The target was an Hpt domain-containing protein from Bacteria: MDELHWNREFALDQSGNDEEMLKELLELFHSSSGSDLERIKAAVAASDPEGLMQAAHSMKGAAASLGIEGVRSLAEELEKTGRQGGIAATADVARLDALLALAVSLDLR

The starting nanobody, numbered sequentially along its chain, was: QVQLVESGGGLVQAGGSLRLSCAASGSISGAFFMGWYRQAPGKQRELVAAIFSDRRTVYADSVKGRFTLSRDNAKNTVYLQMNSLKPEDTAVYYCNVLGGEFYWGQGTQVTVSS

This is the structural model for those sequences.
């Protein structure tokens, strides 16, 4: 099941049609999104809606840049939740974590 | 709605240097990937170099060791220092956010004569 909805054609175009550049960008996405996920978890534990909004916004931008729609869409939902003064549900954070784990394999394809 | 303005292009002899500037107007708080692209006549646009929010950079293999990105936070500006220029670097250079909502402008022309 393709929960990531990865638009590889878009990502390759963003890389300048260079497979090695695409691989490098995906590696940086993995590192960046891992950091943002830690920030999201910390914001939830601290009941910090502004921190949630900012970390989710960061993840949304990185995912959008590489056409990783499943991550972008969920990050957008978490950003909205934080902007409204709320905190993400444990299930949503777990879902995001699972999507990012699936995304690790994108640079092996 | 952030506007990006490229400048610094020109005509230069092979082996020379140019410094391109990309100045942003308005907020770029959501921009995590900023980069330089180039497009030569009859070719696809390629990503030349990009800088991330944590300041890590990537470069196309064809420019590694010759081009350097840098950022001036006070001026909200990203620079591309281009050294040891070759005729193959001739192109229109564009600044953009990777996957962002910025519109492509007219770019800045770099012409390297042999």
């Amino acid at each position: 099941m393709d929960e990531l909805h990865w638009n590889r054609e878009f990502a390759l175009d963003q890389s300048g049609n260079d497979e090695e550049m695409l691989k490098e960008l995906l590696e940086l996405f993995h590192s960046s999104s891992g950091s943002d996920l830690e920030r999201i978890k910390a914001a939830v534990a601290a009941s910090d809606p502004e921190g949630l909004m900012q970390a989710a916004h960061s993840m949304k931008g990185a995912a959008a840049s590489l056409g990783i729609e499943g991550v972008r869409s969920l990050a957008e939902e978490l950003e909205k939740t934080g902007r409204q003064g709320g905190i993400a549900a444990t299930a949503d954070v777990a879902r995001l974590d699972a999507l990012l784990a699936l995304a690790v394999s994108l640079d092996l394809r | 709605q952030v506007q990006l303005v490229e400048s610094g292009g020109g005509l230069v002899q092979a082996g020379g240097s140019l410094r391109l500037s990309c100045a942003a107007s308005g907020s770029i708080s959501g921009a995590f990937f900023m980069g330089w692209y180039r497009q030569a006549p009859g070719k696809q646009r390629e990503l030349v170099a990009a800088i991330f929010s944590d300041r890590r950079t990537v470069y196309a293999d064809s420019v590694k060791g010759r081009f350097t990105l840098s950022r001036d936070n006070a001026k909200n500006t990203v620079y591309l220092q281009m050294n040891s220029l070759k005729p193959e670097d001739t192109a229109v250079y564009y600044c953009n956010v990777l996957g962002g909502e910025f519109y492509w402008g007219q770019g800045t022309q770099v012409t390297v004569s042999s």

All structures and binding effects here are computed estimates that only experiments could confirm.

The first variant combined p.Gly30Ile in the binder's CDR1 with p.Tyr59Phe in CDR2. Gly30 had no consistent partner, and Tyr59 only grazed target Met21 and Glu24. It was predicted to bind much like the parent sequence, which was kept. Neither position gained a contact, probably explaining the tie, although binder Phe32 now packed against target Gly61 and binder Leu98 against target Ser65.

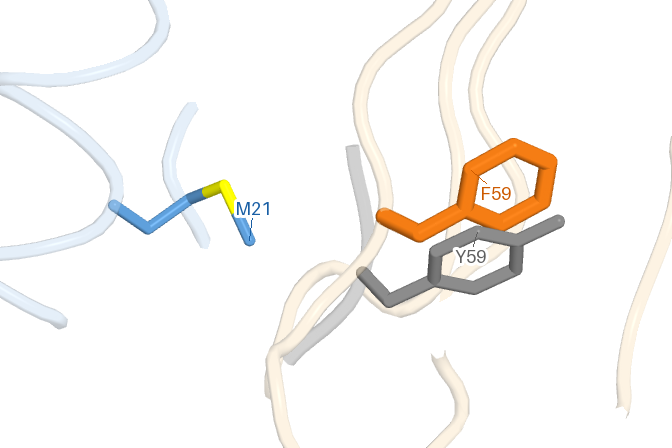
Binder p.Tyr59Phe near target Met21, with the old side chain gray, the new one orange and target residues blue. These views use one predicted model apiece and draw its polar contacts as dashes; some don't hold up in repeat predictions, and the text doesn't count them.

Next came p.Phe52Tyr and p.Tyr59Ile in CDR2, where Phe52 lay against target Leu25 and Leu28 and Tyr59 was peripheral. Predicted binding was reduced. No reliable bound arrangement emerged; a hydroxyl beside those leucines may have been costly, but the swaps were not separated.

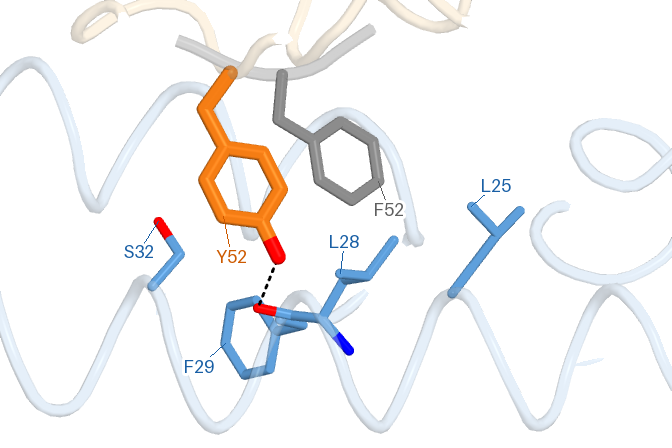
Binder p.Phe52Tyr with target Leu25, Leu28, Phe29 and Ser32.

Another variant carried p.Gly30Lys, p.Phe32Leu and p.Phe33Trp in CDR1, plus p.Phe52Ile. Gly30 was free, Phe32 brushed target His57, Ser58 and Gly61, Phe33 rested on target Ser65, and Phe52 met the target leucines. It bound worse in the prediction. The binder could not be placed with confidence, perhaps because reshaping three aromatic side chains together spoiled the fit.

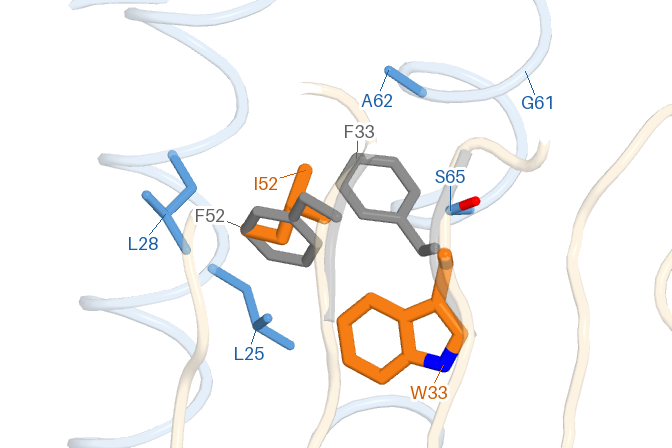
Binder p.Phe52Ile and p.Phe33Trp, overlaid on the parent's pose, with target Leu25, Leu28 and Ser65.

In CDR3, p.Leu98Val shortened a residue that packed against target Leu25 and hydrogen-bonded through its backbone to target Ser65. The resulting binder was modelled as about as tight as the parent sequence and was not kept. In a shifted pose, Val98 met target Gly61 and Ser65, binder Arg45 formed a salt bridge with target Asp13, and binder Phe102 reached target Phe10. Binder Phe33 lost its packing, so gains and losses may have cancelled.

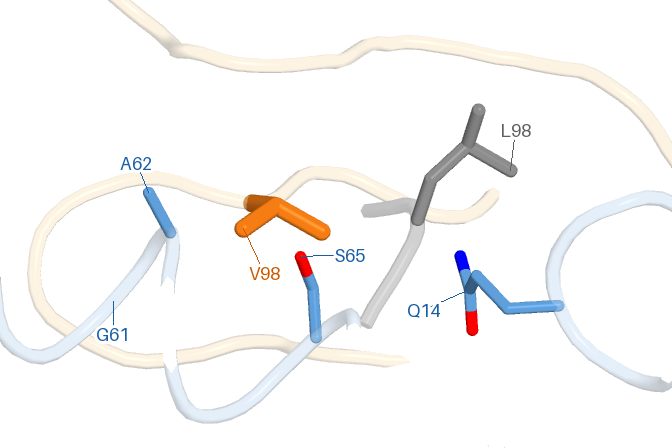
Binder p.Leu98Val in the variant's pose, with target Gln14, Gly61, Ala62 and Ser65.

The pair p.Phe32Leu and p.Phe33Tyr altered the CDR1 rings that skimmed target His57, Ser58 and Gly61 and leaned on target Ser65, respectively. With these swaps, the complex was expected to be less stable. There was no trustworthy pose to explain why, though Phe32 had again been removed.

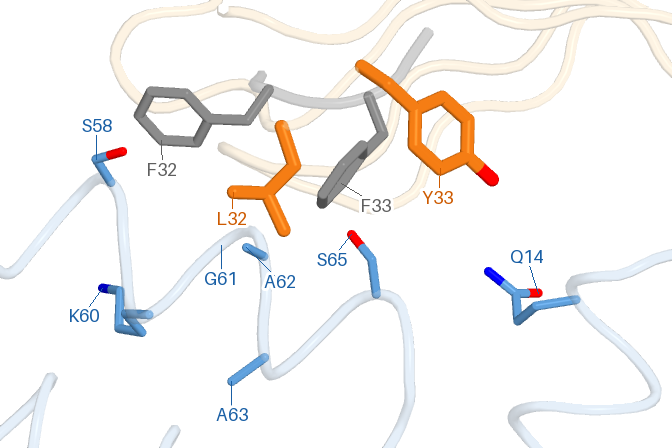
Binder p.Phe32Leu and p.Phe33Tyr, overlaid on the parent's pose, with target Ser58, Gly61 and Ser65.

The swaps p.Ser29Pro and p.Gly30Leu, at noncontacting CDR1 positions, came with p.Leu98Thr and p.Gly99Phe in CDR3. Leu98 engaged target Leu25 and Ser65, while Gly99 lightly touched target Phe10, Gln14 and Ser65. The computed change in binding was essentially none, and the parent sequence stayed. Thr98 packed against target Ala64 and Ser65, and Phe99 against target His57. Binder Tyr37 and Phe102 also gained packing, but the added contacts brought no evident benefit.

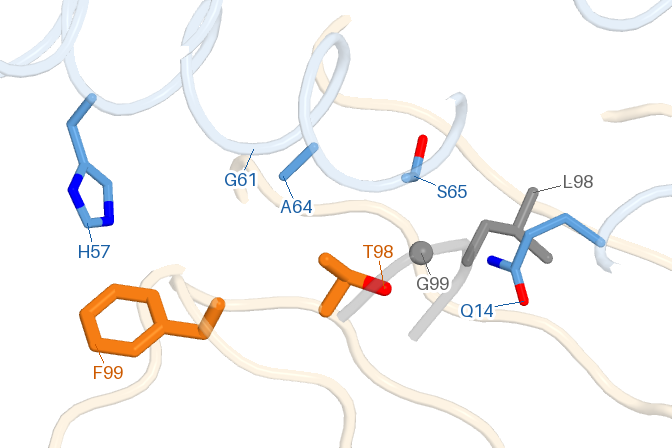
Binder p.Leu98Thr and p.Gly99Phe in the variant's pose, with target His57, Ala64 and Ser65.

All three loops changed with p.Phe33Leu, p.Arg56Lys, p.Val58Tyr and p.Leu98Gly. Phe33 and Leu98 both contacted target Ser65, Arg56 engaged target Leu28 and Ser31, and Val58 covered target Met21, Glu24 and Leu28. This binder was predicted to hold the target about as well as the parent sequence and was set aside. The pose moved and the swapped positions lost most of their contacts, with Tyr58 retaining target Met21. Binder Phe32 possibly compensated by settling on target Leu28, Phe29 and Ser65.

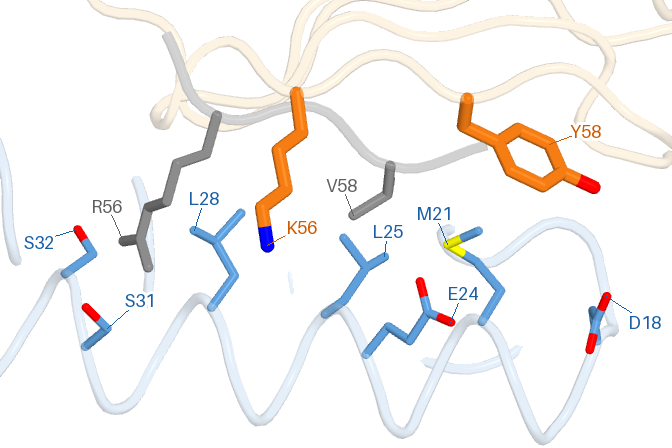
Binder p.Val58Tyr and p.Arg56Lys with target Met21, Glu24, Leu28 and Ser31.

With p.Phe32Met and p.Gly99Ala, both old residues had only glancing contacts, Phe32 around target Gly61 and Gly99 around target Gln14. Modelled binding fell. No dependable pose was found, but the result suggested that at least one of these residues mattered more than its contacts implied.

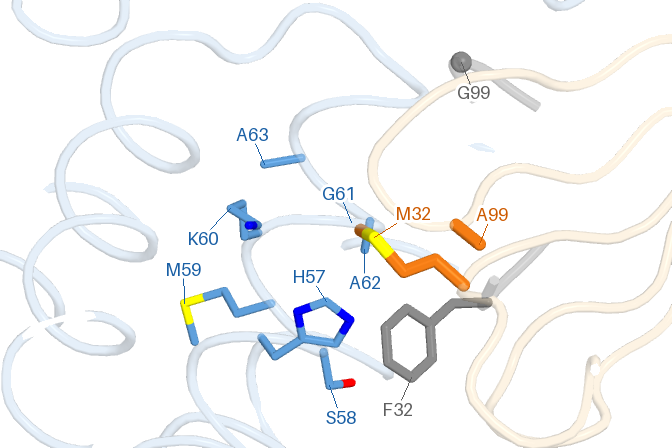
Binder p.Phe32Met and p.Gly99Ala, overlaid on the parent's pose, with target His57 through Ala63.

Then p.Phe32Met was paired with p.Leu98Phe, replacing the ring near target Gly61 and the leucine on target Leu25 and Ser65. The variant was predicted to bind worse. Its placement was again uncertain. Losing Phe32 was the thread shared with several earlier setbacks, so Phe98 could not be singled out.

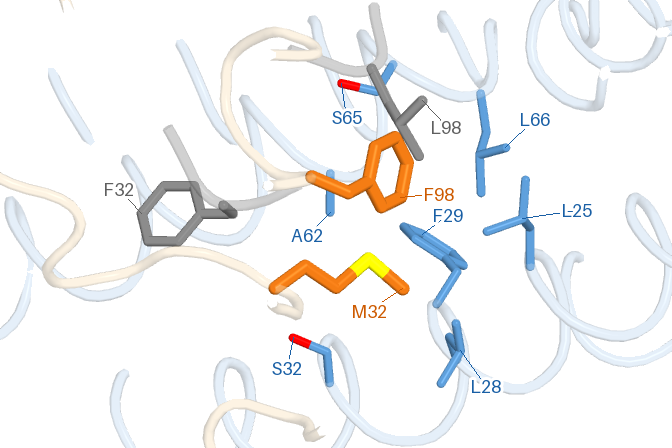
Binder p.Phe32Met and p.Leu98Phe with target Leu25, Leu28, Phe29 and Ser65.

The next swaps were p.Val58Ala in CDR2 and p.Phe102Asn in CDR3. Val58 sat against target Met21, Glu24 and Leu28, whereas Phe102 had no lasting contact. The result was a far tighter predicted binder, and it became the parent sequence. Ala58 only skimmed the target and Asn102 had no regular partner. However, binder Phe33 gained target Leu28, and binder Phe52 moved from that leucine onto target Ser32 and Ala62. A smaller residue at 58 may have let the loops seat better on the helices, although neither swap was tested alone.

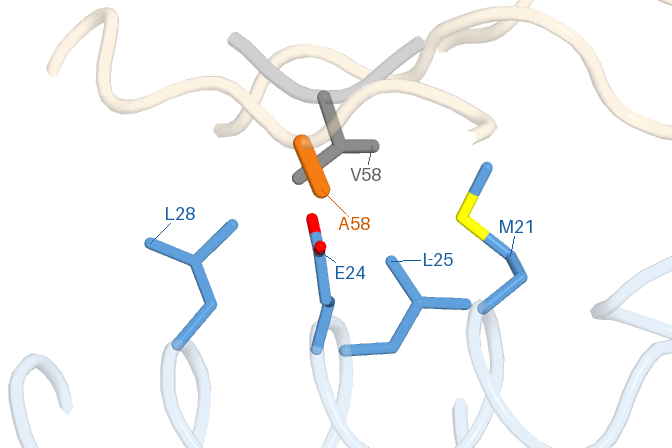
Binder p.Val58Ala with target Met21, Glu24, Leu25 and Leu28.

On this background came p.Phe33Leu and p.Gly99Asp. Phe33 now spanned target Leu28 and Ser65, and the Gly99 backbone hydrogen-bonded to target Gln14. The complex was expected to be far less stable. The binder docked differently, with Leu33 on target Leu25 and Asp99 just reaching target Ser65. Losing the glycine's hydrogen bond plausibly contributed.

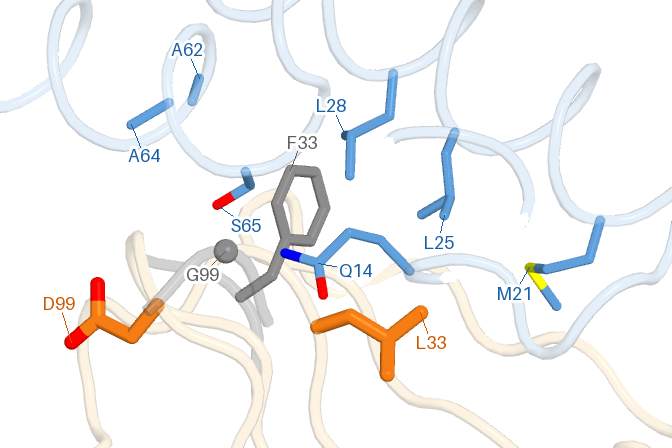
Binder p.Phe33Leu and p.Gly99Asp with target Gln14, Leu25, Leu28 and Ser65.

A further variant combined p.Arg56Gly, p.Ala58Ser, p.Leu98Ile and p.Gly99Pro. Arg56 held target Leu28 and Ser31, Ala58 lay near target Met21, and the backbones of Leu98 and Gly99 bonded to target Ser65 and Gln14, respectively. The computed change was a large decrease in binding. No convincing complex was obtained. Proline restricts the backbone and lacks an amide hydrogen, making it a reasonable but unproven suspect.

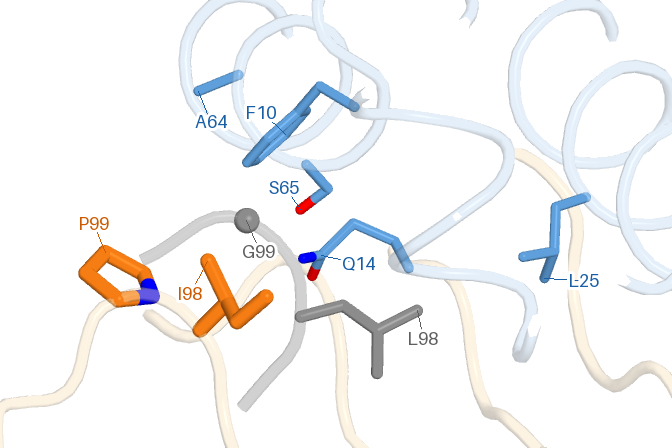
Binder p.Gly99Pro and p.Leu98Ile, overlaid on the parent's pose, with target Phe10, Gln14 and Ser65.

The swaps p.Phe33Lys and p.Ala50Leu replaced the ring on target Leu28 and Ser65 and a CDR2 alanine that scarcely reached target Leu25. This binder was predicted to hold the target far more loosely. Without a reliable pose, a charge on a hydrophobic surface and crowding at position 50 remained only guesses.

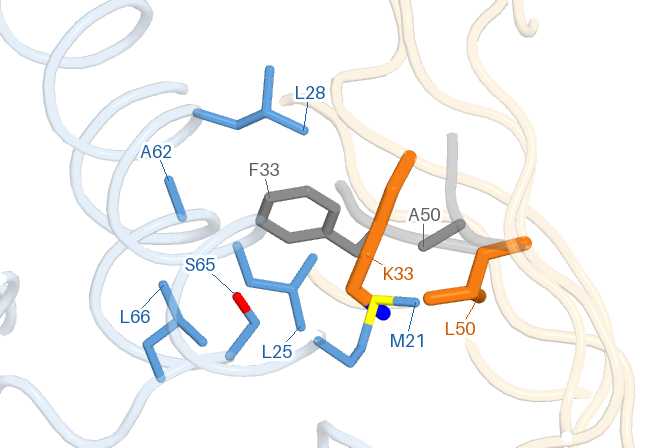
Binder p.Phe33Lys and p.Ala50Leu with target Leu25, Leu28 and Ser65.

On its own, p.Gly99Glu replaced the glycine whose backbone bonded to target Gln14. Predicted binding was sharply reduced. Glu99 found no stable partner, and the binder shifted, losing the packing of its Phe33, Phe52 and Arg56 on target Leu28, Ser32 and Ser31, respectively. An acidic side chain here apparently did not suit this seating, with effects reaching the other loops.

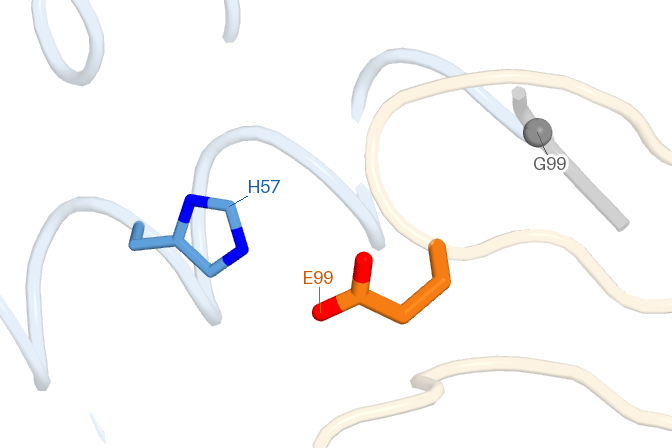
Binder p.Gly99Glu in the variant's pose, with target His57.

Another single swap, p.Phe52Leu, changed the CDR2 ring resting on target Ser32 and Ala62. The variant bound better in the model and became the parent sequence. Leu52 made only light contact with target Leu28, Ser32 and Ala62, while binder Phe33 gained target Leu25. The smaller hydrophobic side chain may have given its neighbour room to settle.

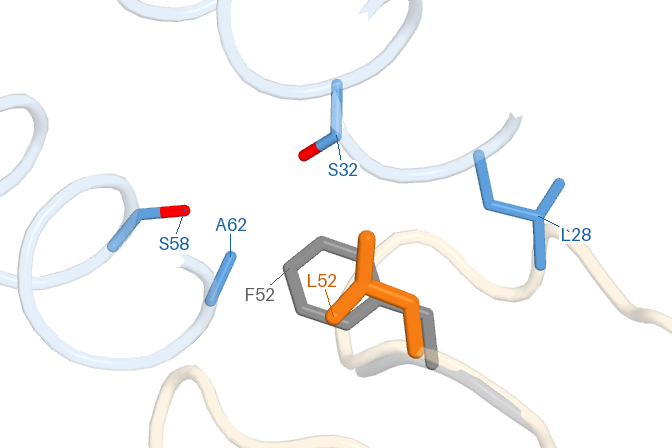
Binder p.Phe52Leu with target Leu28, Ser32, Ser58 and Ala62.

Also in CDR2 were p.Ser53Asn and p.Arg56Gly. Ser53 grazed target Ser58, and Arg56 hydrogen-bonded to target Ser31 and Ser35. The resulting binder was predicted to be tighter than the parent sequence and replaced it. Asn53 had no persistent contact and Gly56 merely brushed target Leu28, but binder Arg55 now packed against and hydrogen-bonded to target Ser32. Removing one arginine perhaps let the loop present the other, though either swap could have been responsible.

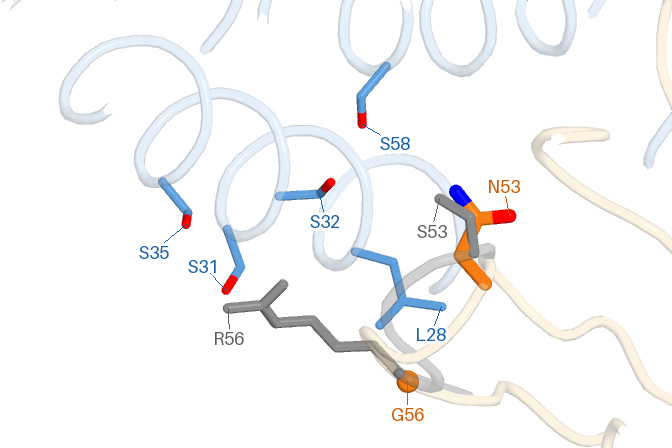
Binder p.Arg56Gly and p.Ser53Asn with target Leu28, Ser31, Ser32, Ser35 and Ser58.

Then came p.Ala31Met, p.Phe33Leu, p.Arg55Ala and p.Leu98Phe. In CDR1, Ala31 was free, while Phe33 contacted target Leu25, Leu28, Ser65 and Leu66. Arg55 bonded to target Ser32 and formed a salt bridge with target Asp36, but lay near the like charge of target Arg39. Leu98 engaged target Gln14 and Ser65. The complex was expected to be more stable, and all four swaps were kept.

Phe98 spread across target Phe10, Gln14, Ala64 and Ser65, Leu33 met target Gln14 and Ser65, and Ala55 stayed on target Ser32, while binder Met31 remained free. Binder Tyr37 and Gly99 lost their hydrogen bonds to target Gln14, but binder Tyr37, Leu52 and Asn53 gained contacts with target Gly16, Phe29 and the Ser58 backbone, respectively. Broader aromatic packing and relief of charge repulsion may have outweighed the losses, but no swap was isolated.

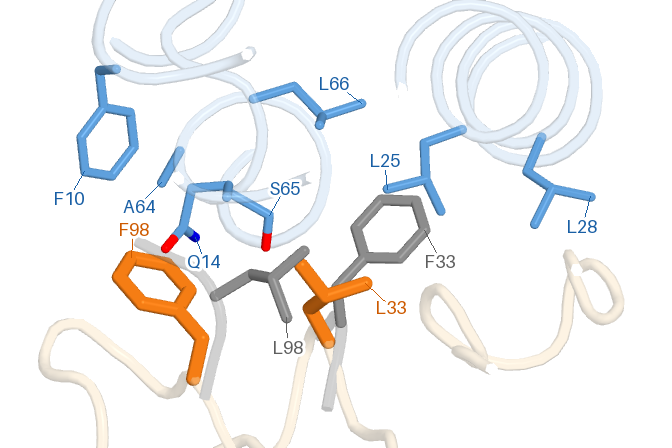
Binder p.Phe33Leu and p.Leu98Phe with target Phe10, Gln14, Ala64 and Ser65.

That variant was the best overall, with a confidently modelled interface and far better predicted binding than the start: QVQLVESGGGLVQAGGSLRLSCAASGSISGMFLMGWYRQAPGKQRELVAAILNDAGTAYADSVKGRFTLSRDNAKNTVYLQMNSLKPEDTAVYYCNVFGGENYWGQGTQVTVSS

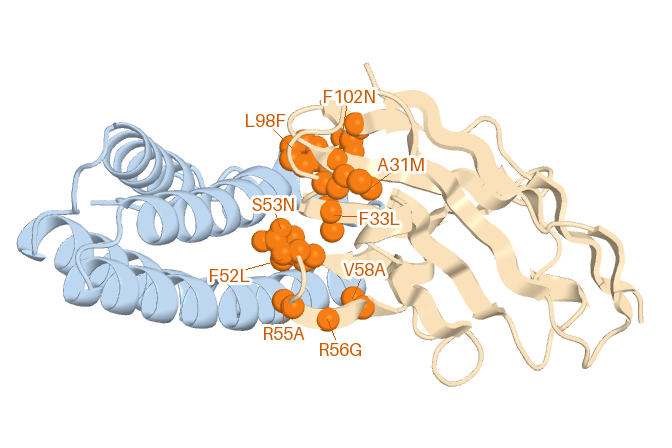
The final complex, with the target pale blue, the binder pale orange and side chains differing from the start as orange spheres.

For this largely helical site, the predictions favored a binder with aromatic rings at 32, against target His57 and Gly61, and at 98, against target Phe10, Gln14, Ala64 and Ser65. Leucines supplied further packing at 33 on target Gln14 and Ser65, at 47 on target Ser15 and Met21, and at 52 on target Leu28, Phe29 and Ala62. Small residues suited binder positions 55, 56 and 58. Polar contacts came from binder Asn53 to target Ser32 and Ser58, binder Asn102 to target Gln14, and framework Lys64 to target Glu24, while framework Tyr37 covered target Gly16. Of the retained swaps, only p.Phe52Leu was tested alone.

The predictions argued against acidic residues at binder position 99 and, less directly, against proline there or replacing Phe32. Lysine at 33, leucine at 50, and tyrosine or isoleucine at 52 appeared only in losing combinations. Such combinations deserved cautious reading, since binder Leu33, Gly56 and Phe98 each occurred in a variant with weaker predicted binding before being favored alongside different swaps.